# Fitting a minibinder to methylmalonyl-CoA epimerase

This site on methylmalonyl-CoA epimerase from an Acidobacteriota bacterium places histidines and charged side chains beside hydrophobic patches. A binder must cover the nonpolar surface without stranding polar groups away from water.

Target sequence, possibly a single domain: MRIHHLGIAVESLEKAVAVFELLLGRPPDTREEVDDQKVRVASFQVGGSRIELLEASSPDSPIARFIGKRGPGIHHLTLTVDNLQTSLKELERRGVRLVDRSPRVGTGGESIAFLHPSSTANVLIELLEEHDSRKNTSYQEPTSK

Starting minibinder, 63 residues in three helices: QRRASRLAASLQSLLENHDFSSSARRYIRRELRRARRRARRGEENPRADRLAYINILQEFLFP

Structure prediction before any mutation:
Amino acid sequence: MRIHHLGIAVESLEKAVAVFELLLGRPPDTREEVDDQKVRVASFQVGGSRIELLEASSPDSPIARFIGKRGPGIHHLTLTVDNLQTSLKELERRGVRLVDRSPRVGTGGESIAFLHPSSTANVLIELLEEHDSRKNTSYQEPTSK
Amino acid sequence: QRRASRLAASLQSLLENHDFSSSARRYIRRELRRARRRARRGEENPRADRLAYINILQEFLFP
Repeated sequence: MRIHHLGIAVESLEKAVAVFELLLGRPPDTREEVDDQKVRVASFQVGGSRIELLEASSPDSPIARFIGKRGPGIHHLTLTVDNLQTSLKELERRGVRLVDRSPRVGTGGESIAFLHPSSTANVLIELLEEHDSRKNTSYQEPTSK
Repeated sequence: QRRASRLAASLQSLLENHDFSSSARRYIRRELRRARRRARRGEENPRADRLAYINILQEFLFP
């Protein structure tokens, strides 16, 4: 299991990027706008994981509503698992509340399920099954650089 | 080529498996219809759709 990515809602992308650039010693790997959701994103690759900074591009963005209700901070966290069905069965058996009680195909085509934030300290957590579960092997390529 | 909307399927499943207030259900159904329109128009973006689902969960699974 590893962190796939962490989404962080921020009030100012400019200010947050400046801090994360200093912390990580480099600029963001990508910047993008997600117009449908009225969000600007700056992303940093950190090891095999990604940090995504999320800024509302307008006051009616869901990110602006999130910040208005909960303050800036961790918006969502995605963890990889080797076997999603097994993980969900065990979590539910141990009393973890689920949004998705069985695996489903996510919007990106991966097998995914969300945990209910009431069980995870109000952090929205997604579990994502990697189809090549032995298989962060494809990640091994950075060692050649 | 036409693709079924994965976001719409996800939102439909959410509506079927959880209780929401009437206003939350109306919002989710509206977003479901918007997602279907985007798919028919060839305007799907998996990145945007993933965020849309996450944002709906943030909106309606927290008080």

All structures and binding effects described here were computed rather than measured. Each trial mutated the current lead, the best binder up to that point.

## Trial 1

Changing L to D at position 14, R to Q at 50, and L to I at both 51 and 57 made predicted binding much weaker. Q50 lost the salt bridge to target E126, and I57 left target F114. D14 paired with target R104 but approached the like-charged D100. Any of these could have contributed, and the starting design remained the current lead.

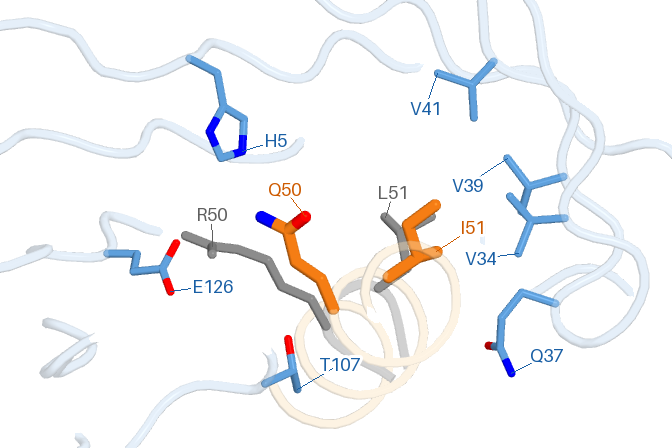
R to Q at 50 and L to I at 51 (old side chains gray, new orange), near target H5, V34 and E126 (blue). Each close-up shows one of several predicted models, with close polar atoms joined by dashes; the discussion ignores those that don't recur across predictions.

## Trial 2

Mutating I to L at position 54 and E to R at 59 left predicted affinity about the same. Within helix 3, L54 preserved packing against target H76 and F114, while R59 lay against target R65, replacing a salt bridge with like charges. Neither mutation was kept.

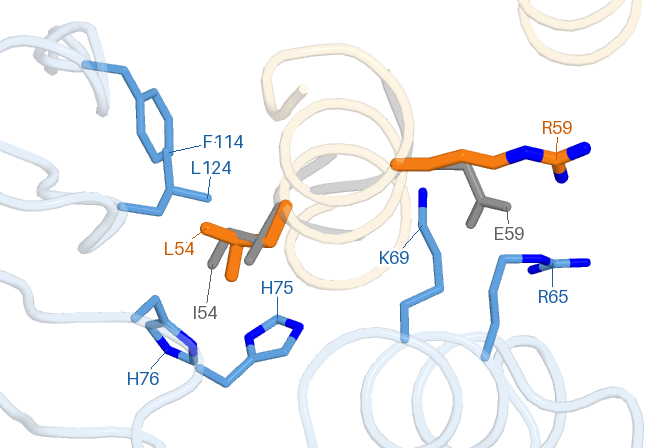
I to L at 54 and E to R at 59, near target R65, H76 and F114.

## Trial 3

Pairing I to L at position 54 with L to F at 61 had a positive predicted effect. L54 added contact with target H75, and F61, late in helix 3, reached beyond target V99 to H116 and P117. Broader packing plausibly outweighed the hydrogen bonds lost by binder N55. Both mutations entered the current lead.

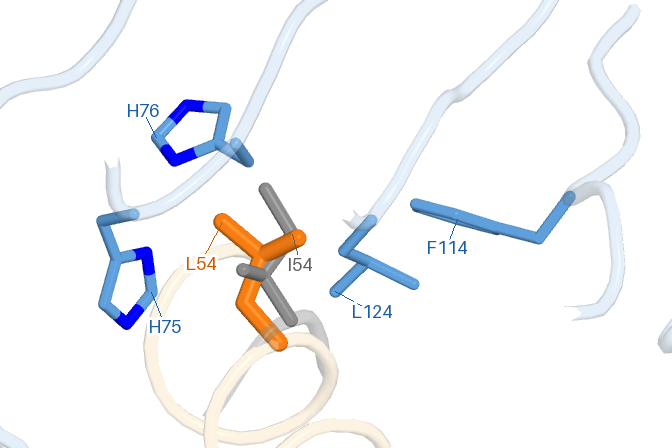
I to L at 54, near target H75, H76 and F114.

## Trial 4

Changing Y to F at position 53 and F to Y at 61 was expected to reduce affinity. Without its hydroxyl, F53 still touched target R104 but could not hydrogen-bond to it, and Y61 lost contact with target P117. Either loss might explain the result, and both mutations were dropped.

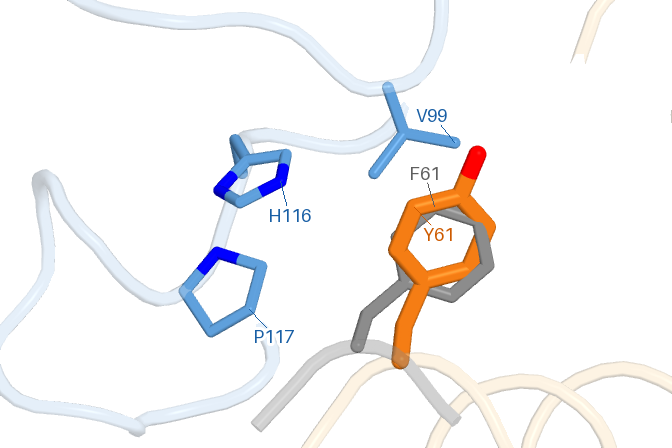
F to Y at 61, near target V99, H116 and P117.

## Trial 5

With L to N at position 54 and F to W at 61, predicted binding was far weaker. W61 kept its neighbors and added a hydrogen bond to target H116, but N54 lost target F114. Burying an amide in place of leucine was a likely cost. The current lead stood.

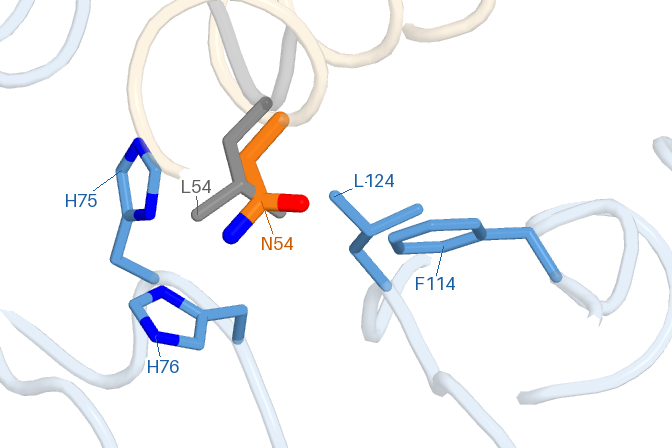
L to N at 54, near target H76, F114 and L124.

## Trial 6

The single mutation R to Y at position 50 was expected to enhance affinity. This helix 3 arginine had hydrogen-bonded to target H5 and T78 and formed a salt bridge with E126. Tyrosine hydrogen-bonded to the same partners while packing against target H5, H76 and E126. Its ring apparently filled this polar pocket better, and Y50 was carried forward.

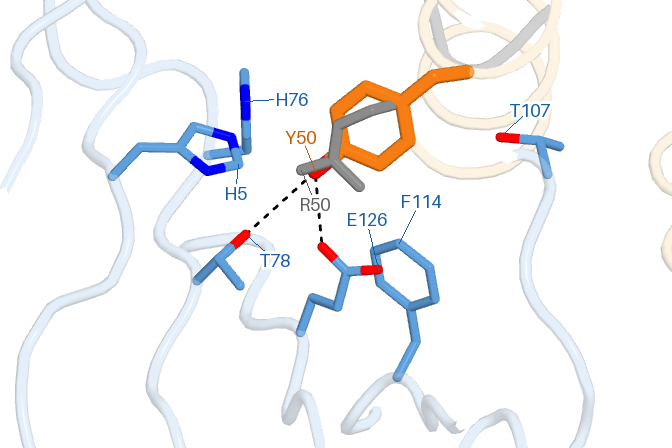
R to Y at 50, near target H5, H76, T78 and E126.

## Trial 7

Changing F to V at position 62 had an essentially neutral predicted effect. In the binder's terminal loop, valine gave up target L124 but still met R70, P117 and N122, suggesting that a ring was unnecessary. The current lead kept F62.

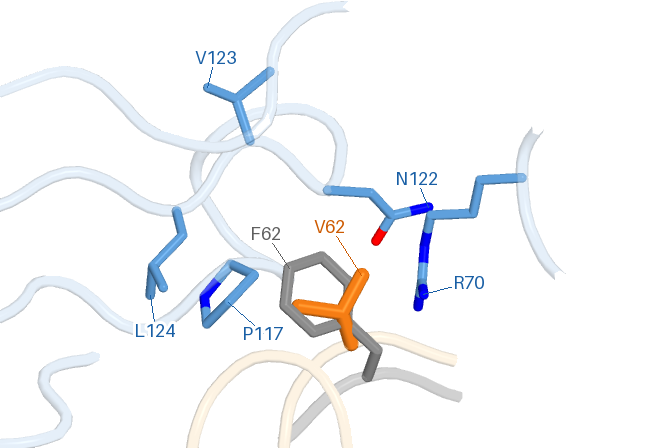
F to V at 62, near target R70, P117 and N122.

## Trial 8

Together, R to L at position 6, Y to T at 50, Q to S at 58 and F to N at 61 were expected to hurt greatly. The shorter side chains reached less surface: L6 lost target T107, T50 the pocket around target E126, and S58 target F66 and L124, while N61 found no stable partner. The damage could not be assigned to one mutation, and all were discarded.

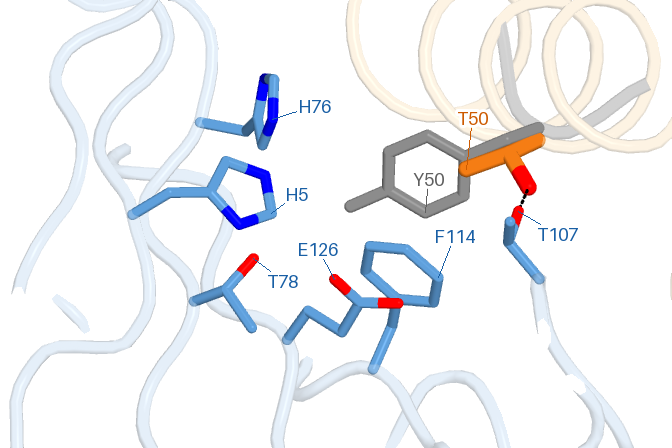
Y to T at 50, near target H5, T107 and E126.

## Trial 9

Mutating R to L at position 6, R to H at 38, Q to I at 58 and F to I at 61 had a strongly negative predicted effect. I58 retained packing but could not hydrogen-bond to the backbone of target H75. H38, in helix 2, lost the salt bridge to target D36, while L6 and I61 covered less surface. None was retained.

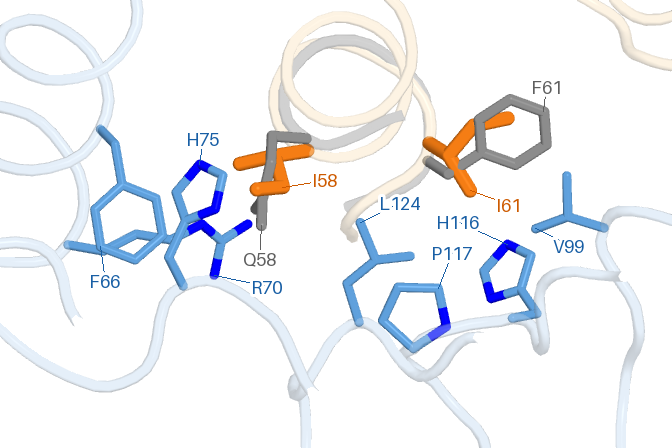
Q to I at 58 and F to I at 61, near target F66, H75 and H116.

## Trial 10

A variant with S to N at position 10, R to M at 47, Y to F at 50 and F to M at 61 was less likely to bind, by the model. N10 preserved the hydrogen bond to target R104, but M47 lost salt bridges to target E32 and E52, F50 lost tyrosine's hydrogen bonds, and M61 touched only target V99. The polar losses offered a plausible explanation. The current lead was unchanged.

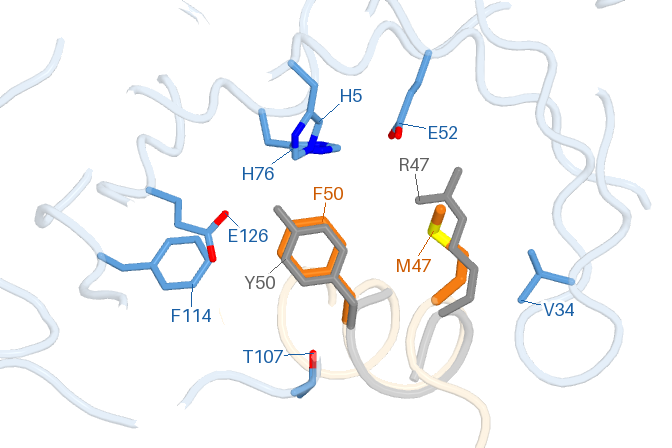
Y to F at 50 and R to M at 47, near target H5, E52 and E126.

## Trial 11

Changing D to E at position 49 and L to I at 57 weakened predicted binding. I57 gained target V99, but binder positions 49, 6 and 7 all lost contact with target T107. Even conservative mutations may have disturbed the fit against that target loop, and these were dropped.

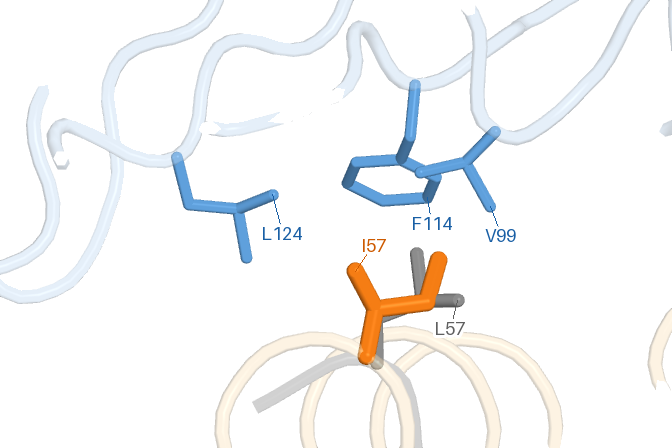
L to I at 57, near target V99, F114 and L124.

## Trial 12

Mutating Y to H at position 50 and E to W at 59 was expected to reduce affinity sharply. H50 held only target E126, probably being too short to span the pocket. W59 rested against target R65 and K69 but could not replace glutamate's salt bridges to them. Neither was adopted.

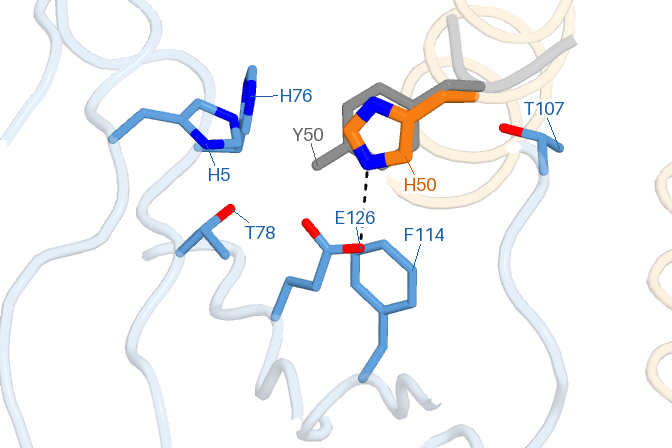
Y to H at 50, near target H5, T78 and E126.

## Trial 13

With N to S at position 55, predicted binding hardly changed. Both side chains touched target P62, so the amide appeared dispensable here. The current lead retained N55.

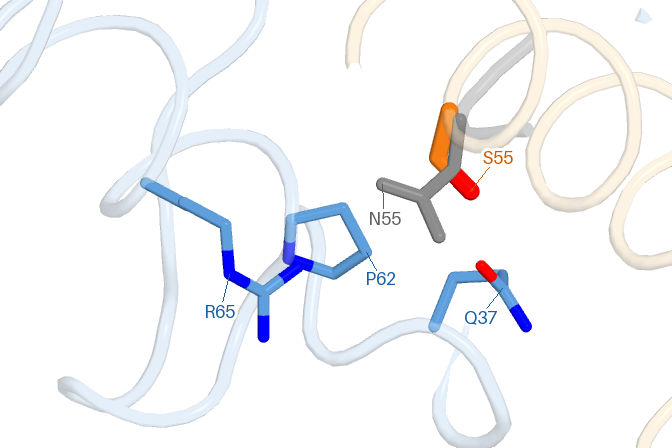
N to S at 55, near target Q37, P62 and R65.

## Trial 14

Combining R to L at position 6, R to Y at 38, L to I at 51 and Q to D at 58 made the design far less likely to bind, by the model. The variant could not be placed reliably on the target, so contacts could not explain the result. It was set aside.

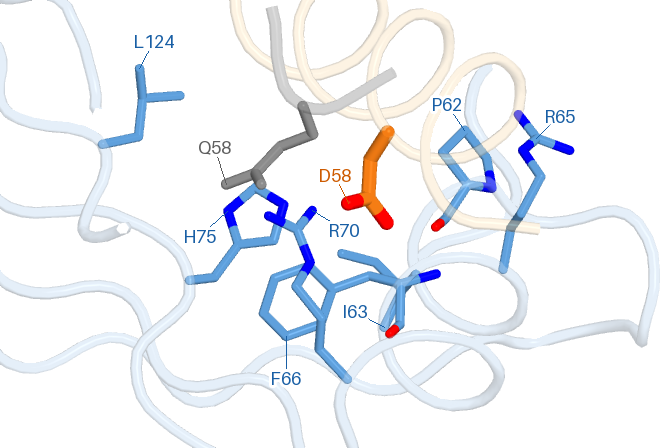
Q to D at 58, overlaid on the earlier design's pose, near target F66, H75 and L124.

## Trial 15

Changing S to D at position 13, A to V at 52, F to M at 61 and F to V at 62 strengthened predicted binding. V52 packed against target Q37, which alanine had only grazed, while D13 made no lasting contact. M61 retained target V99 and H116, and the V62 backbone hydrogen-bonded to target R70. Elsewhere, binder Y27 gained a hydrogen bond to target R65. No single mutation could be credited, and all four entered the current lead.

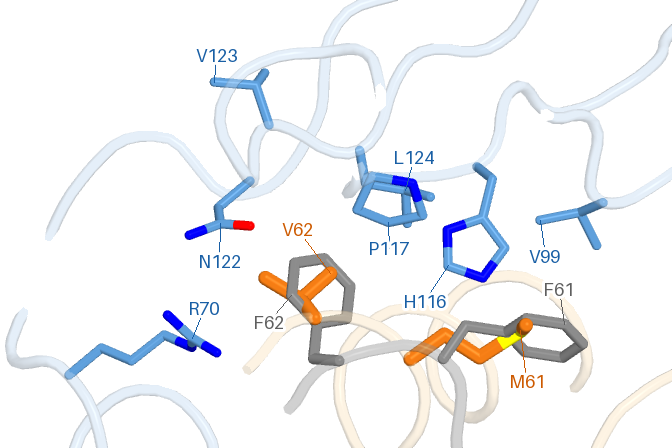
F to V at 62 and F to M at 61, near target R70, V99, H116 and P117.

## Trial 16

Mutating L to Q at position 54 and Q to Y at 58 had a negative predicted effect. Both kept their packing and gained hydrogen bonds, Q54 to target H76 and Y58 to target R70 and L124, so local contacts did not explain the decline. Burying an amide may have been costly, as may losing the links from binder Y27 and R34 to target R65 and D36. Neither mutation was kept.

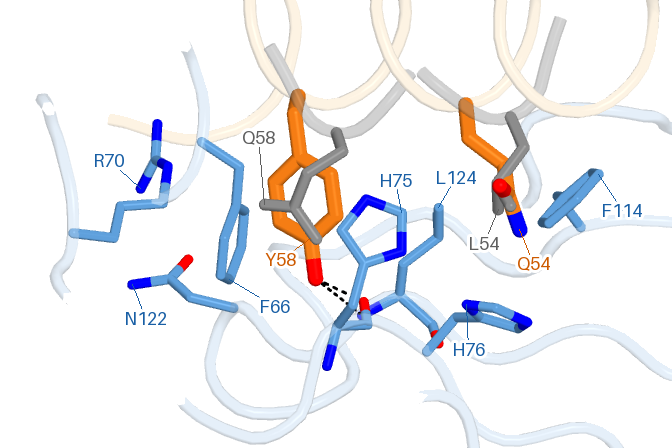
Q to Y at 58 and L to Q at 54, near target F66, H75, H76 and L124.

## What this target wants from a binder

The best design came from trial 15, with predicted binding far stronger than at the start. It carried the new residues D13, Y50, V52, L54, M61 and V62.

Final sequence: QRRASRLAASLQDLLENHDFSSSARRYIRRELRRARRRARRGEENPRADYLVYLNILQEFMVP

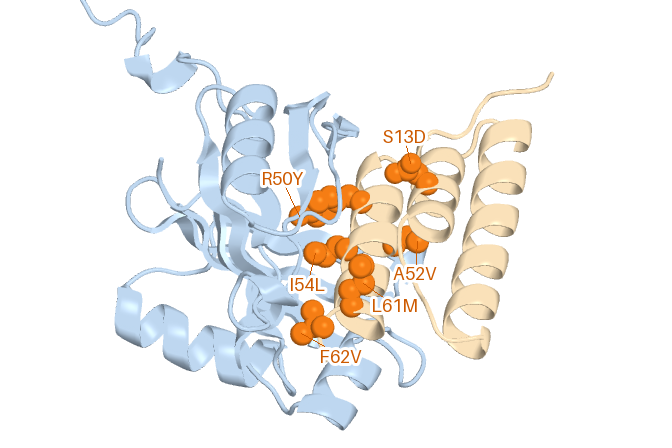
The final complex, with the target pale blue, the binder pale orange and the mutated side chains as orange spheres.

The predictions favored an interface carried by binder helix 3. The clearest preference was tyrosine at 50, offering both a ring and a hydroxyl near target E126. Evidence from combined mutations supported leucines at 54 and 57 against target F114 and L124, tyrosine at 53 beside target R104, and glutamine at 58 for the backbone of target H75. Phenylalanine or methionine suited 61, valine fitted at 52, and positions 55 and 62 tolerated smaller residues.

Around this core, the favored designs kept complementary charges: binder R34 and R38 facing target D36, binder R47 facing target E32 and E52, and binder E59 facing target R65. The predictions argued against combinations that broke these pairs, removed the tyrosine hydroxyls, put polar residues at 54, or placed small polar side chains at 50, 58 and 61.